Sequence changes in a minibinder against acyl-CoA thioesterase

Target, acyl-CoA thioesterase: MMKKSMKESQICIGNLMEPQQANVSGNVHGGEIMKLMDNTAGIVAHRHARSNTVTARVDGLEFIKPIHIGNLVTFEGRLTYVGRSSMEVLVKVYVEDLEIENSKKLALTGYFTMVALDEKGGPKEVPQLLPETPEEERLFSEGKKRYLSRKKN

Starting minibinder: MVEVKVDLSKIKDLKDLRKALKKILKAMKKALKKGEGIKLTVKDSKGNEFSYRGHPEEELNFMLMDAFMYQLEKENPELYEKFEEEFNELFQ

A model of the two together, with the target as the first chain:
């Protein structure tokens, strides 16, 4: 079984929020943010599995700060745990006002459980995940706990 | 924490959808009144669960409603489209 690092699949995507993505009050539609987070998690999972993937579960998604038109929004995705065919991706969303120094702040986080699929739509086994730093080991351990807690339910 | 759960498999028409939206809105108003956070859990017809948390602020509560609508669109795009058409006609 091939082993892959968290770094091999992680990604960072920047988006400037446009008027058509927001309601009349200038707040970016939550659905737009959800779509971009799902895409980010999908890219990470696809890179790791090198096959089609689907979102099976979202946990701990917390809306911390509103996002407005004109904000730069950065989506960071990285694996935290892998099971047999499942992959947990941590997506962090940062918001920044480009006119204000040091204004980058965490706006949302969420854990996405992605499942790799073969060409027939059945579950596909994925490479093992190899944590390479103490921080990555902590993320892996915490991800394992979330995975095991779901099995008890 | 104010909790609300919605099962998308039980939303078959606009009447069911409006009922679900009212349930979420009521929970949002309760959370805001109490100064508490809100947890929305959405379950799709395949048994997948999507949980979302918000703070007791109007802007963040609307993001929760949008997250629900995102999951509705994935589950039942035809019903989602009917709701969007009805809403848009009110503002033409």
């Amino acid at each position: 079984m091939m082993k892959k690092s968290m770094k091999e699949s992680q990604i960072c995507i920047g988006n400037l929020m446009e008027p058509q993505q927001a309601n009349v009050s200038g707040n970016v539609h939550g659905g737009e943010i959800m779509k971009l987070m799902d895409n980010t998690a999908g890219i990470v999972a696809h890179r790791h599995a090198r096959s089609n993937t689907v979102t099976a579960r979202v946990d701990g998604l917390e809306f911390i700060k509103p996002i407005h038109i004109g904000n730069l929004v950065t989506f960071e995705g990285r694996l935290t745990y892998v099971g047999r065919s499942s992959m947990e991706v941590l997506v962090k969303v940062y918001v920044e006002d480009l006119e204000i120094e040091n204004s980058k702040k965490l706006a949302l986080t969420g854990y996405f459980t992605m499942v790799a699929l073969d060409e027939k739509g059945g579950p596909k086994e994925v490479p093992q995940l190899l944590p390479e730093t103490p921080e990555e080991e902590r993320l892996f351990s915490e991800g394992k706990k979330r995975y095991l807690s779901r099995k008890k339910n | 924490m104010v909790e609300v759960k919605v099962d998308l498999s039980k939303i078959k028409d606009l009447k069911d959808l409006r009922k679900a939206l009212k349930k979420i809105l009521k929970a949002m108003k309760k959370a805001l009144k109490k100064g508490e956070g809100i947890k929305l859990t959405v379950k799709d017809s395949k048994g997948n669960e999507f949980s979302y948390r918000g703070h007791p602020e109007e802007e963040l509560n609307f993001m929760l409603m949008d997250a629900f609508m995102y999951q509705l669109e994935k589950e039942n795009p035809e019903l989602y489209e009917k709701f969007e058409e009805e809403f848009n006609e009110l503002f033409q």

All structures and all effects of sequence changes described here are computed predictions, not measurements.

1. E59I/Y70R makes for a worse predicted binder than the starting design, which remains the incumbent. In the binder's second helix, E59 hydrogen-bonds to target N27, while Y70 rests against target M34 and K35 and hydrogen-bonds to D38. The variant cannot be placed reliably. Losing a polar side chain at 59, the ring at 70, or both may be responsible.

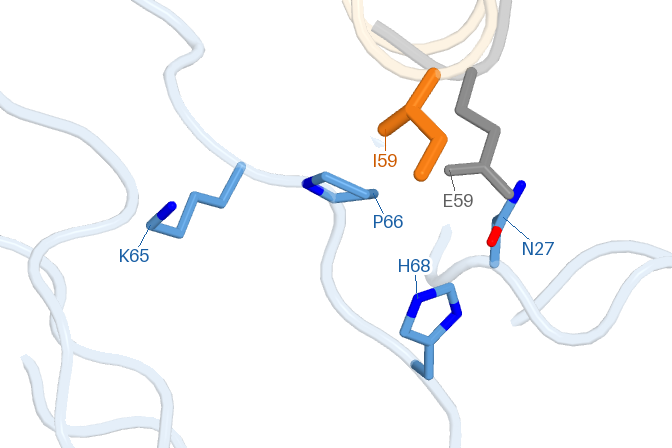
E59I overlaid on the earlier pose, with the old side chain gray, the new one orange and target N27, K65, P66 and H68 blue. Only one of the repeated predictions is pictured each time, with dashes for its possible hydrogen bonds; the text follows the consensus of the predictions, so the two can differ.

2. The Y70K/K74R variant appears in prediction to bind less strongly than the incumbent. Its position on the target is uncertain. Arginine could in principle preserve K74's salt bridge to target D38, whereas lysine at 70 replaces a ring with a positive charge near target K35, a plausible liability.

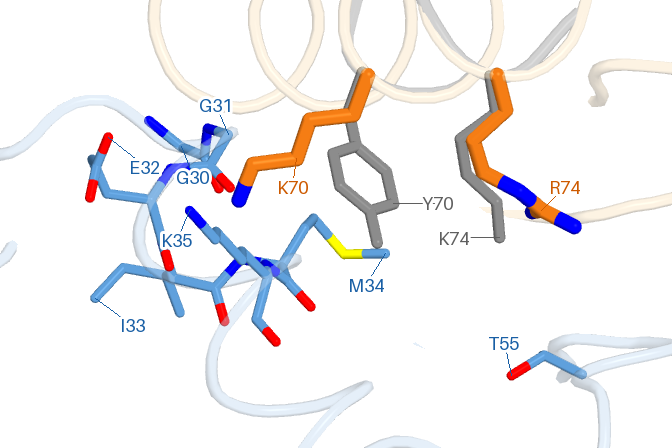
Y70K/K74R overlaid on the earlier pose, with target G31, M34 and K35.

3. With E49G/F50L, the modelled complex is likely looser than the incumbent's, and no dependable arrangement emerges. Both positions lie in the binder's third strand, where E49 pairs with the backbone of target V58 and F50 covers target A56, R57 and V58. Glycine may loosen this strand, and leucine offers less surface.

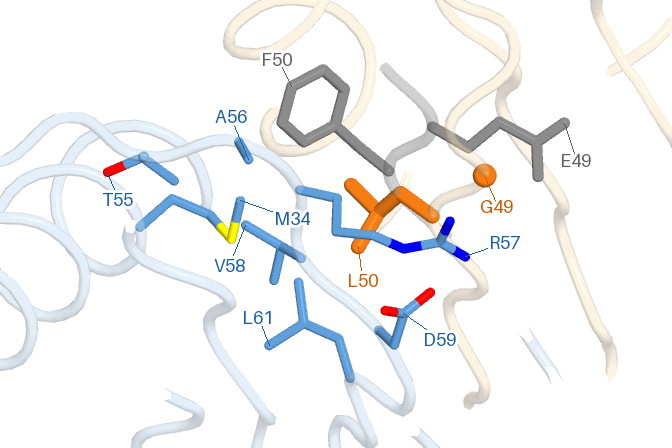
E49G/F50L with target A56, R57 and V58.

4. G37K/D66G pushes predicted binding upward, and the variant becomes the incumbent. K37, in a binder loop, adds a salt bridge to target E62. On the second helix, G66 trades aspartate's contacts with target H29 and G30 for a backbone hydrogen bond to G31, suggesting a closer approach. Binder E59 also gains a hydrogen bond to target H68, and binder F62 meets target N23 and N27. The two changes' contributions cannot be separated.

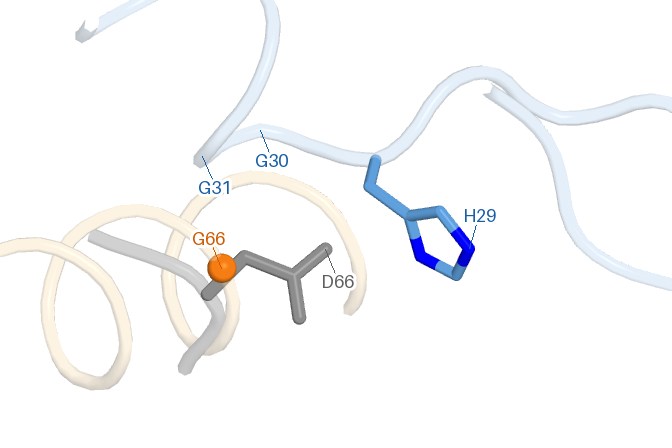
D66G with target H29, G30 and G31.

5. If I24L/D44N/N61F is introduced, predicted binding is essentially unchanged, and the incumbent stays. These positions, in the binder's first helix, second strand and second helix respectively, make no lasting target contact before or after. Elsewhere, binder H55 settles against target E62, while binder F62 loses target N27 and H29.

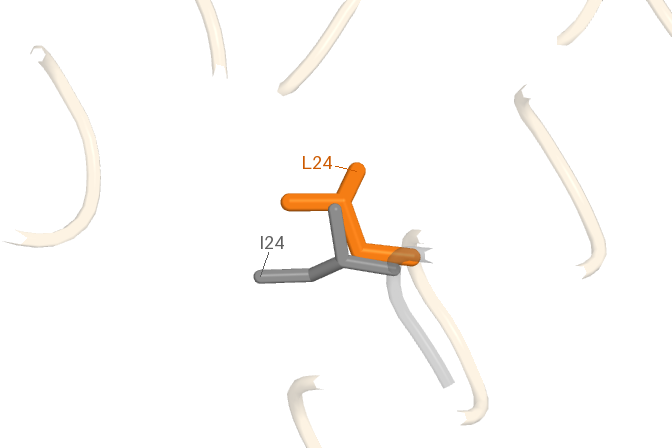
I24L, with no target residue near enough to draw.

6. Variant Y52L/L60I/F62Y shows about the same computed affinity as the incumbent and is not kept. On the binder's third strand, L52 retains target L61 but loses M34 and F63. On the helix, I60 loses target I64, while Y62 adds V28. Backbone pairing shifts too, as binder E49 releases target V58 while binder S51 and H55 bond to target L61 and F63. Gains and losses may cancel.

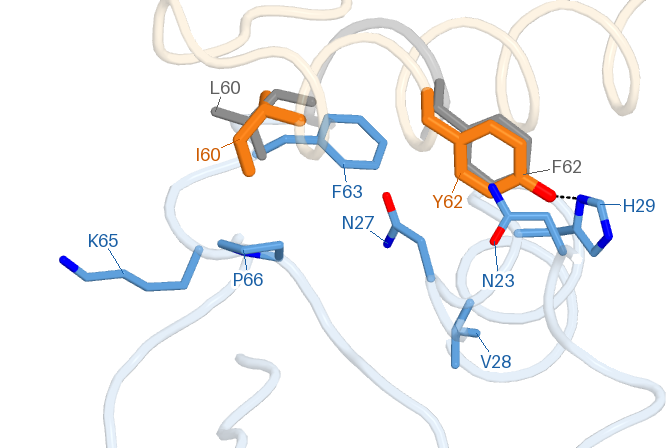
L60I and F62Y with target N23, N27, V28, H29, F63 and P66.

7. Against the target, S51M/R53L/H55N makes for a far better predicted binder and becomes the incumbent. Binder M51 lies against target R57 and adds a backbone hydrogen bond to L61 alongside that to V58. L53 preserves arginine's contacts, and N55, in the following loop, keeps the bond to target E62 while adding one to the F63 backbone. More extensive hydrogen bonding along the target's strand probably explains the gain.

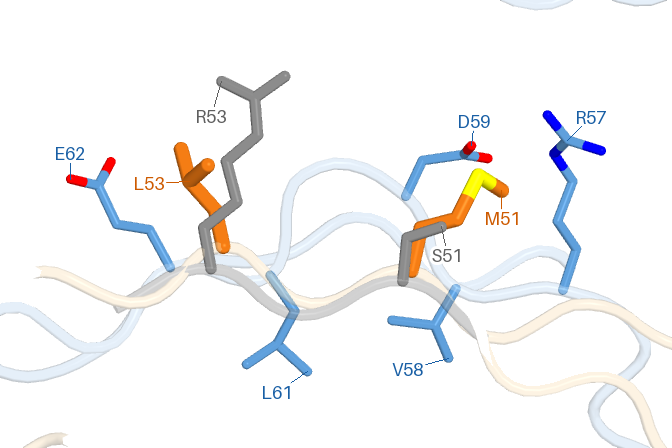
S51M and R53L with target R57, V58, L61 and E62.

8. The M51V/L60A variant is expected to bind far less strongly than the incumbent. No convincing complex is obtained. Binder L60 sits against target F63, I64, K65 and P66, a patch alanine is probably too small to cover, and valine may lack methionine's reach to target R57.

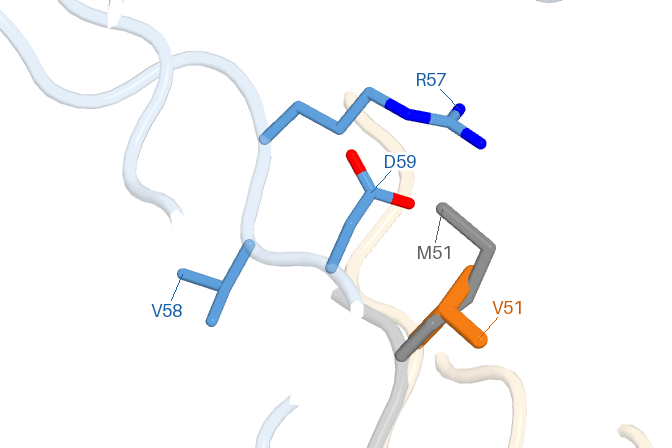
M51V with target R57, V58 and D59.

9. The predicted complex bearing E59S/Y70L is likely much looser than the incumbent's, and its geometry is unresolved. Serine may be too short to reproduce binder E59's hydrogen bond to target H68. Leucine could supply nonpolar contact with target M34 but lacks tyrosine's hydroxyl for D38.

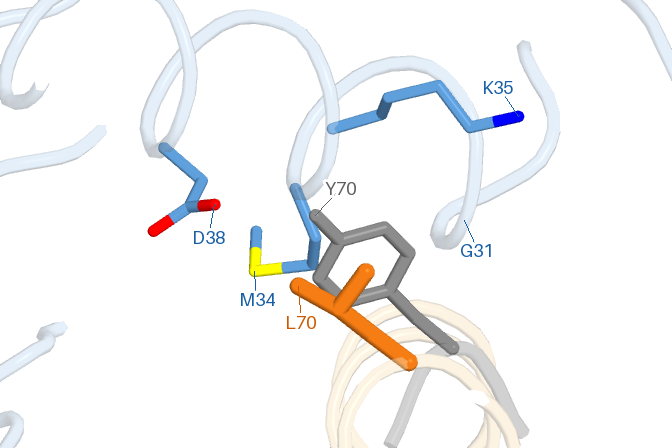
Y70L with target G31, M34, K35 and D38.

10. Y52M/L53A pushes computed binding sharply downward. Binder M52 keeps target L61 but loses F63, and A53 keeps its backbone bonds but no longer rests on target E62. Binder N55 loses both hydrogen bonds, and M51 leaves target R57. Since leucine at 52 also lost target F63 in a tolerated variant, suspicion falls on A53 or the combination.

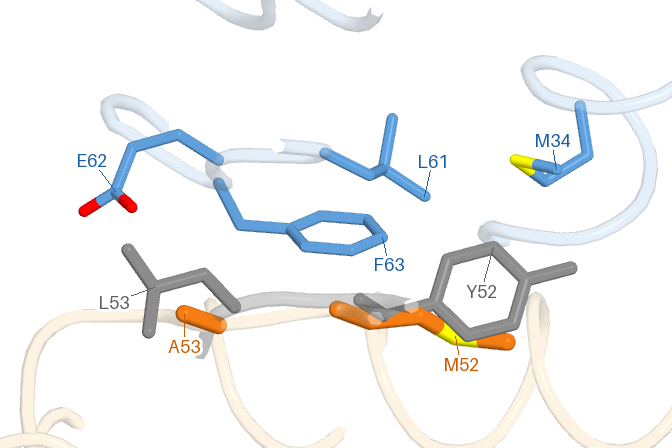
Y52M/L53A with target L61, E62 and F63.

11. With N55L/G66S, the predicted verdict is severe impairment. The binder's placement becomes unreliable. Leucine cannot form N55's side-chain hydrogen bonds to the target, and serine adds bulk where binder G66 only grazes target G30 and G31. Crowding there is uncertain, because the starting design accommodated aspartate.

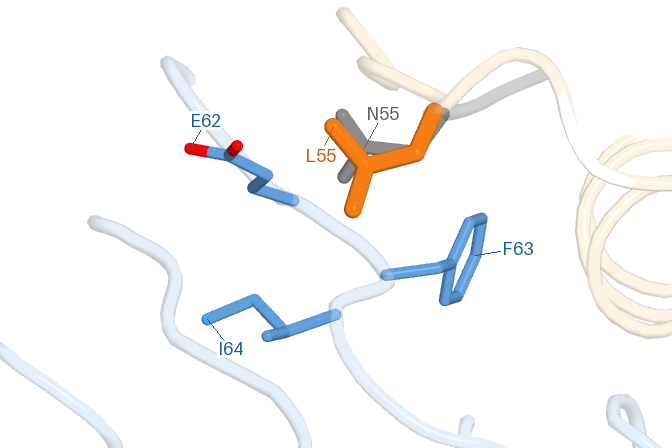
N55L with target E62, F63 and I64.

12. Variant K29F/M51S/F62G shows a large loss in predicted affinity. Position 29, in the binder's first helix, stays off the interface. S51 gives up contact with target R57 and the backbone bond to L61. G62 merely brushes target N27, where phenylalanine covered N23, N27 and H29, and glycine may also destabilize the helix.

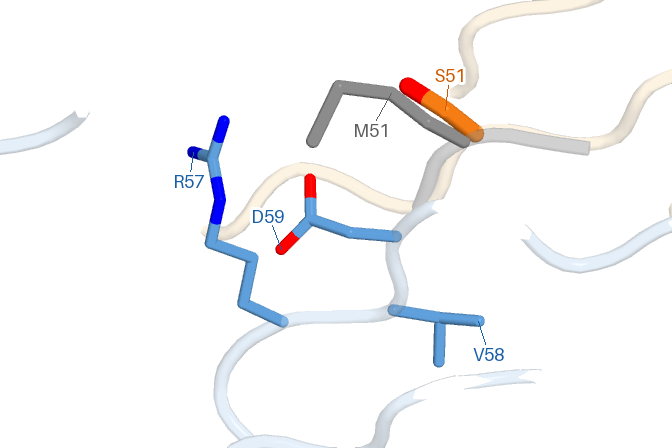
M51S with target R57, V58 and D59.

13. Y70D/F91Q makes for a far worse binder in the model. Binder D70 scarcely reaches target M34 and K35, loses the hydrogen bond to D38 and brings a like charge to that region. A new salt bridge from binder E73 to target K35 does not compensate. Binder F91, near the C-terminus, had only marginal contact with target N23, making Y70D the likelier cause.

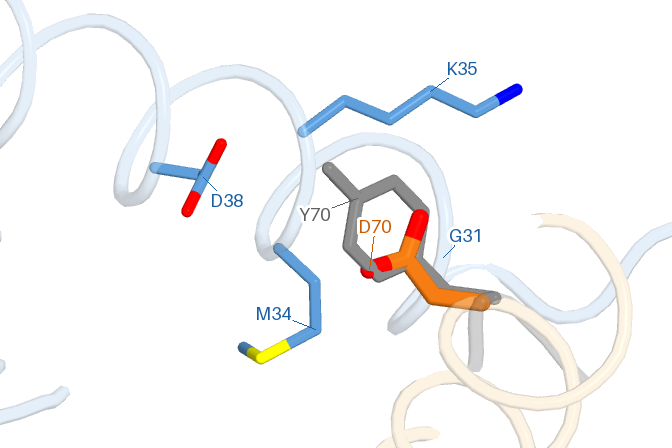
Y70D with target G31, M34, K35 and D38.

14. It seems from the prediction that M51Q/Y52N binds much less strongly than the incumbent. Binder Q51 keeps both backbone bonds but leaves target R57. The small, polar N52 hardly meets target L61 and F63, suggesting that this nonpolar patch needs a larger, hydrophobic partner.

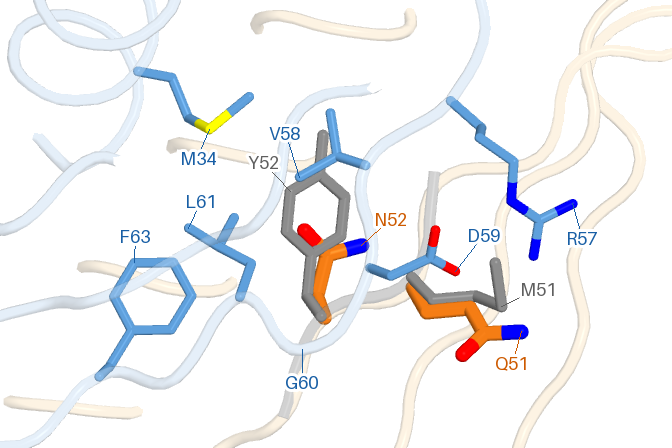
M51Q/Y52N with target R57, V58, L61 and F63.

15. With M51T/E59S/L64A, the computed complex is likely far looser than the incumbent's. Binder T51 loses target R57 and the L61 backbone bond, and S59 loses target N27 and H68, just skimming P66. Helical A64 still touches target F63, but binder M63 loses target L108. Shortening these side chains probably weakens both the strand and helix contacts.

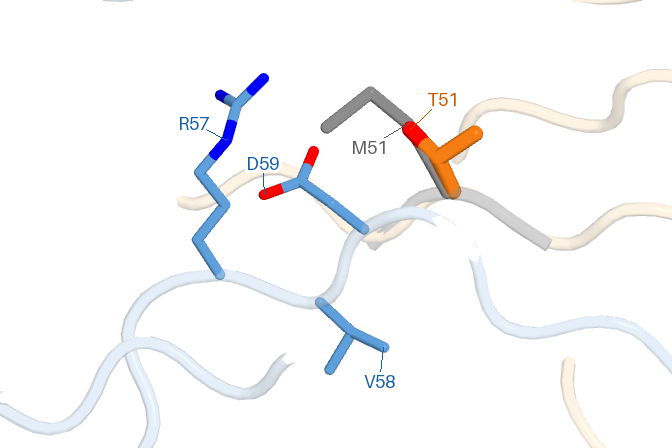
M51T with target R57, V58 and D59.

16. D44N/M51E moves predicted binding upward, giving a new incumbent. Binder E51 leaves target R57 but keeps both backbone bonds and adds a hydrogen bond to the backbone of target G60, which binder L53 now also touches. These gains apparently outweigh the like charge of nearby target D59. Binder N44 makes no steady contact and appeared earlier in a neutral variant, so M51E is the likelier contributor.

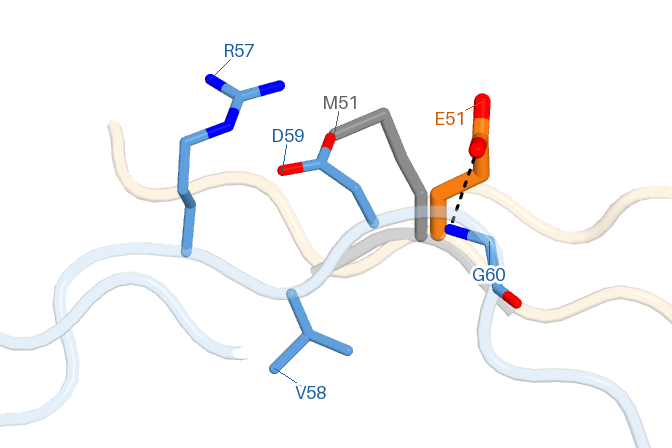
M51E with target R57, V58, D59 and G60.

17. If E51S/F62A/L64Q is introduced, binding is predicted to be impaired, and the incumbent stands. Binder S51 retains only the bond to target V58, losing those to G60 and L61. A62 leaves target N23, N27 and H29 altogether, while Q64 still contacts target F63. The losses at 51 and 62 are the more evident explanation.

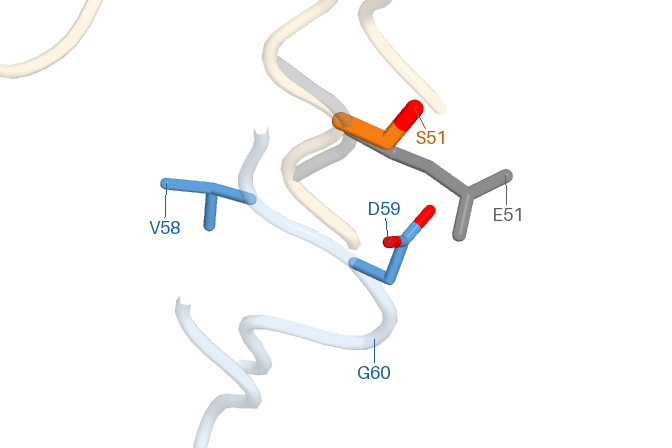
E51S with target V58, D59 and G60.

The best design overall is variant 16, which carries G37K/D44N/S51E/R53L/H55N/D66G. It has a confidently modelled interface and is predicted to bind far better than the starting design.

Final sequence: MVEVKVDLSKIKDLKDLRKALKKILKAMKKALKKGEKIKLTVKNSKGNEFEYLGNPEEELNFMLMGAFMYQLEKENPELYEKFEEEFNELFQ

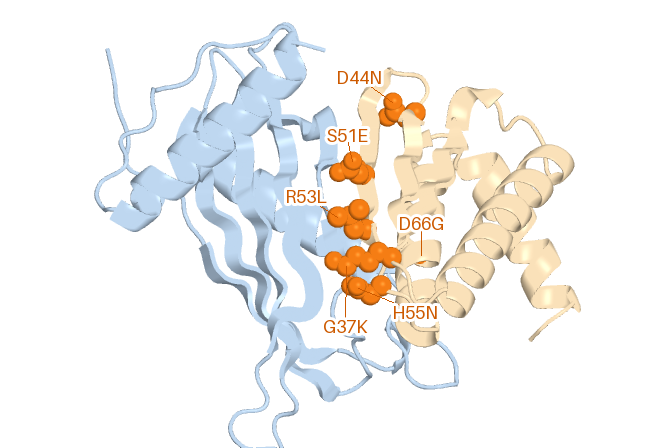
The final complex, with the target pale blue, the binder pale orange and side chains that differ from the start as orange spheres.

The predictions favor a binder that pairs a strand with target V58 to F63 and lays a helix across the neighboring surface. Because changes came in groups, individual preferences remain inferences. Along the binder's strand and adjoining loop, they favor glutamate or methionine at 51, a large hydrophobic residue at 52, leucine at 53 and asparagine at 55. Lysine at binder position 37 complements target E62.

On the binder's helix, they favor glutamate at 59 for target H68, an aromatic ring at 62 for target N23, N27 and H29, and glycine at 66 facing target G30 and G31. Hydrophobic residues at binder positions 60, 63, 64 and 67 gather around target F63, while binder Y70 and K74 engage target D38.

The predictions argue against short or beta-branched side chains at binder position 51, glycine at 49, small residues at 52, 53, 59, 60 or 62, and leucine at 55. Every variant that replaces binder Y70 is also predicted to bind worse.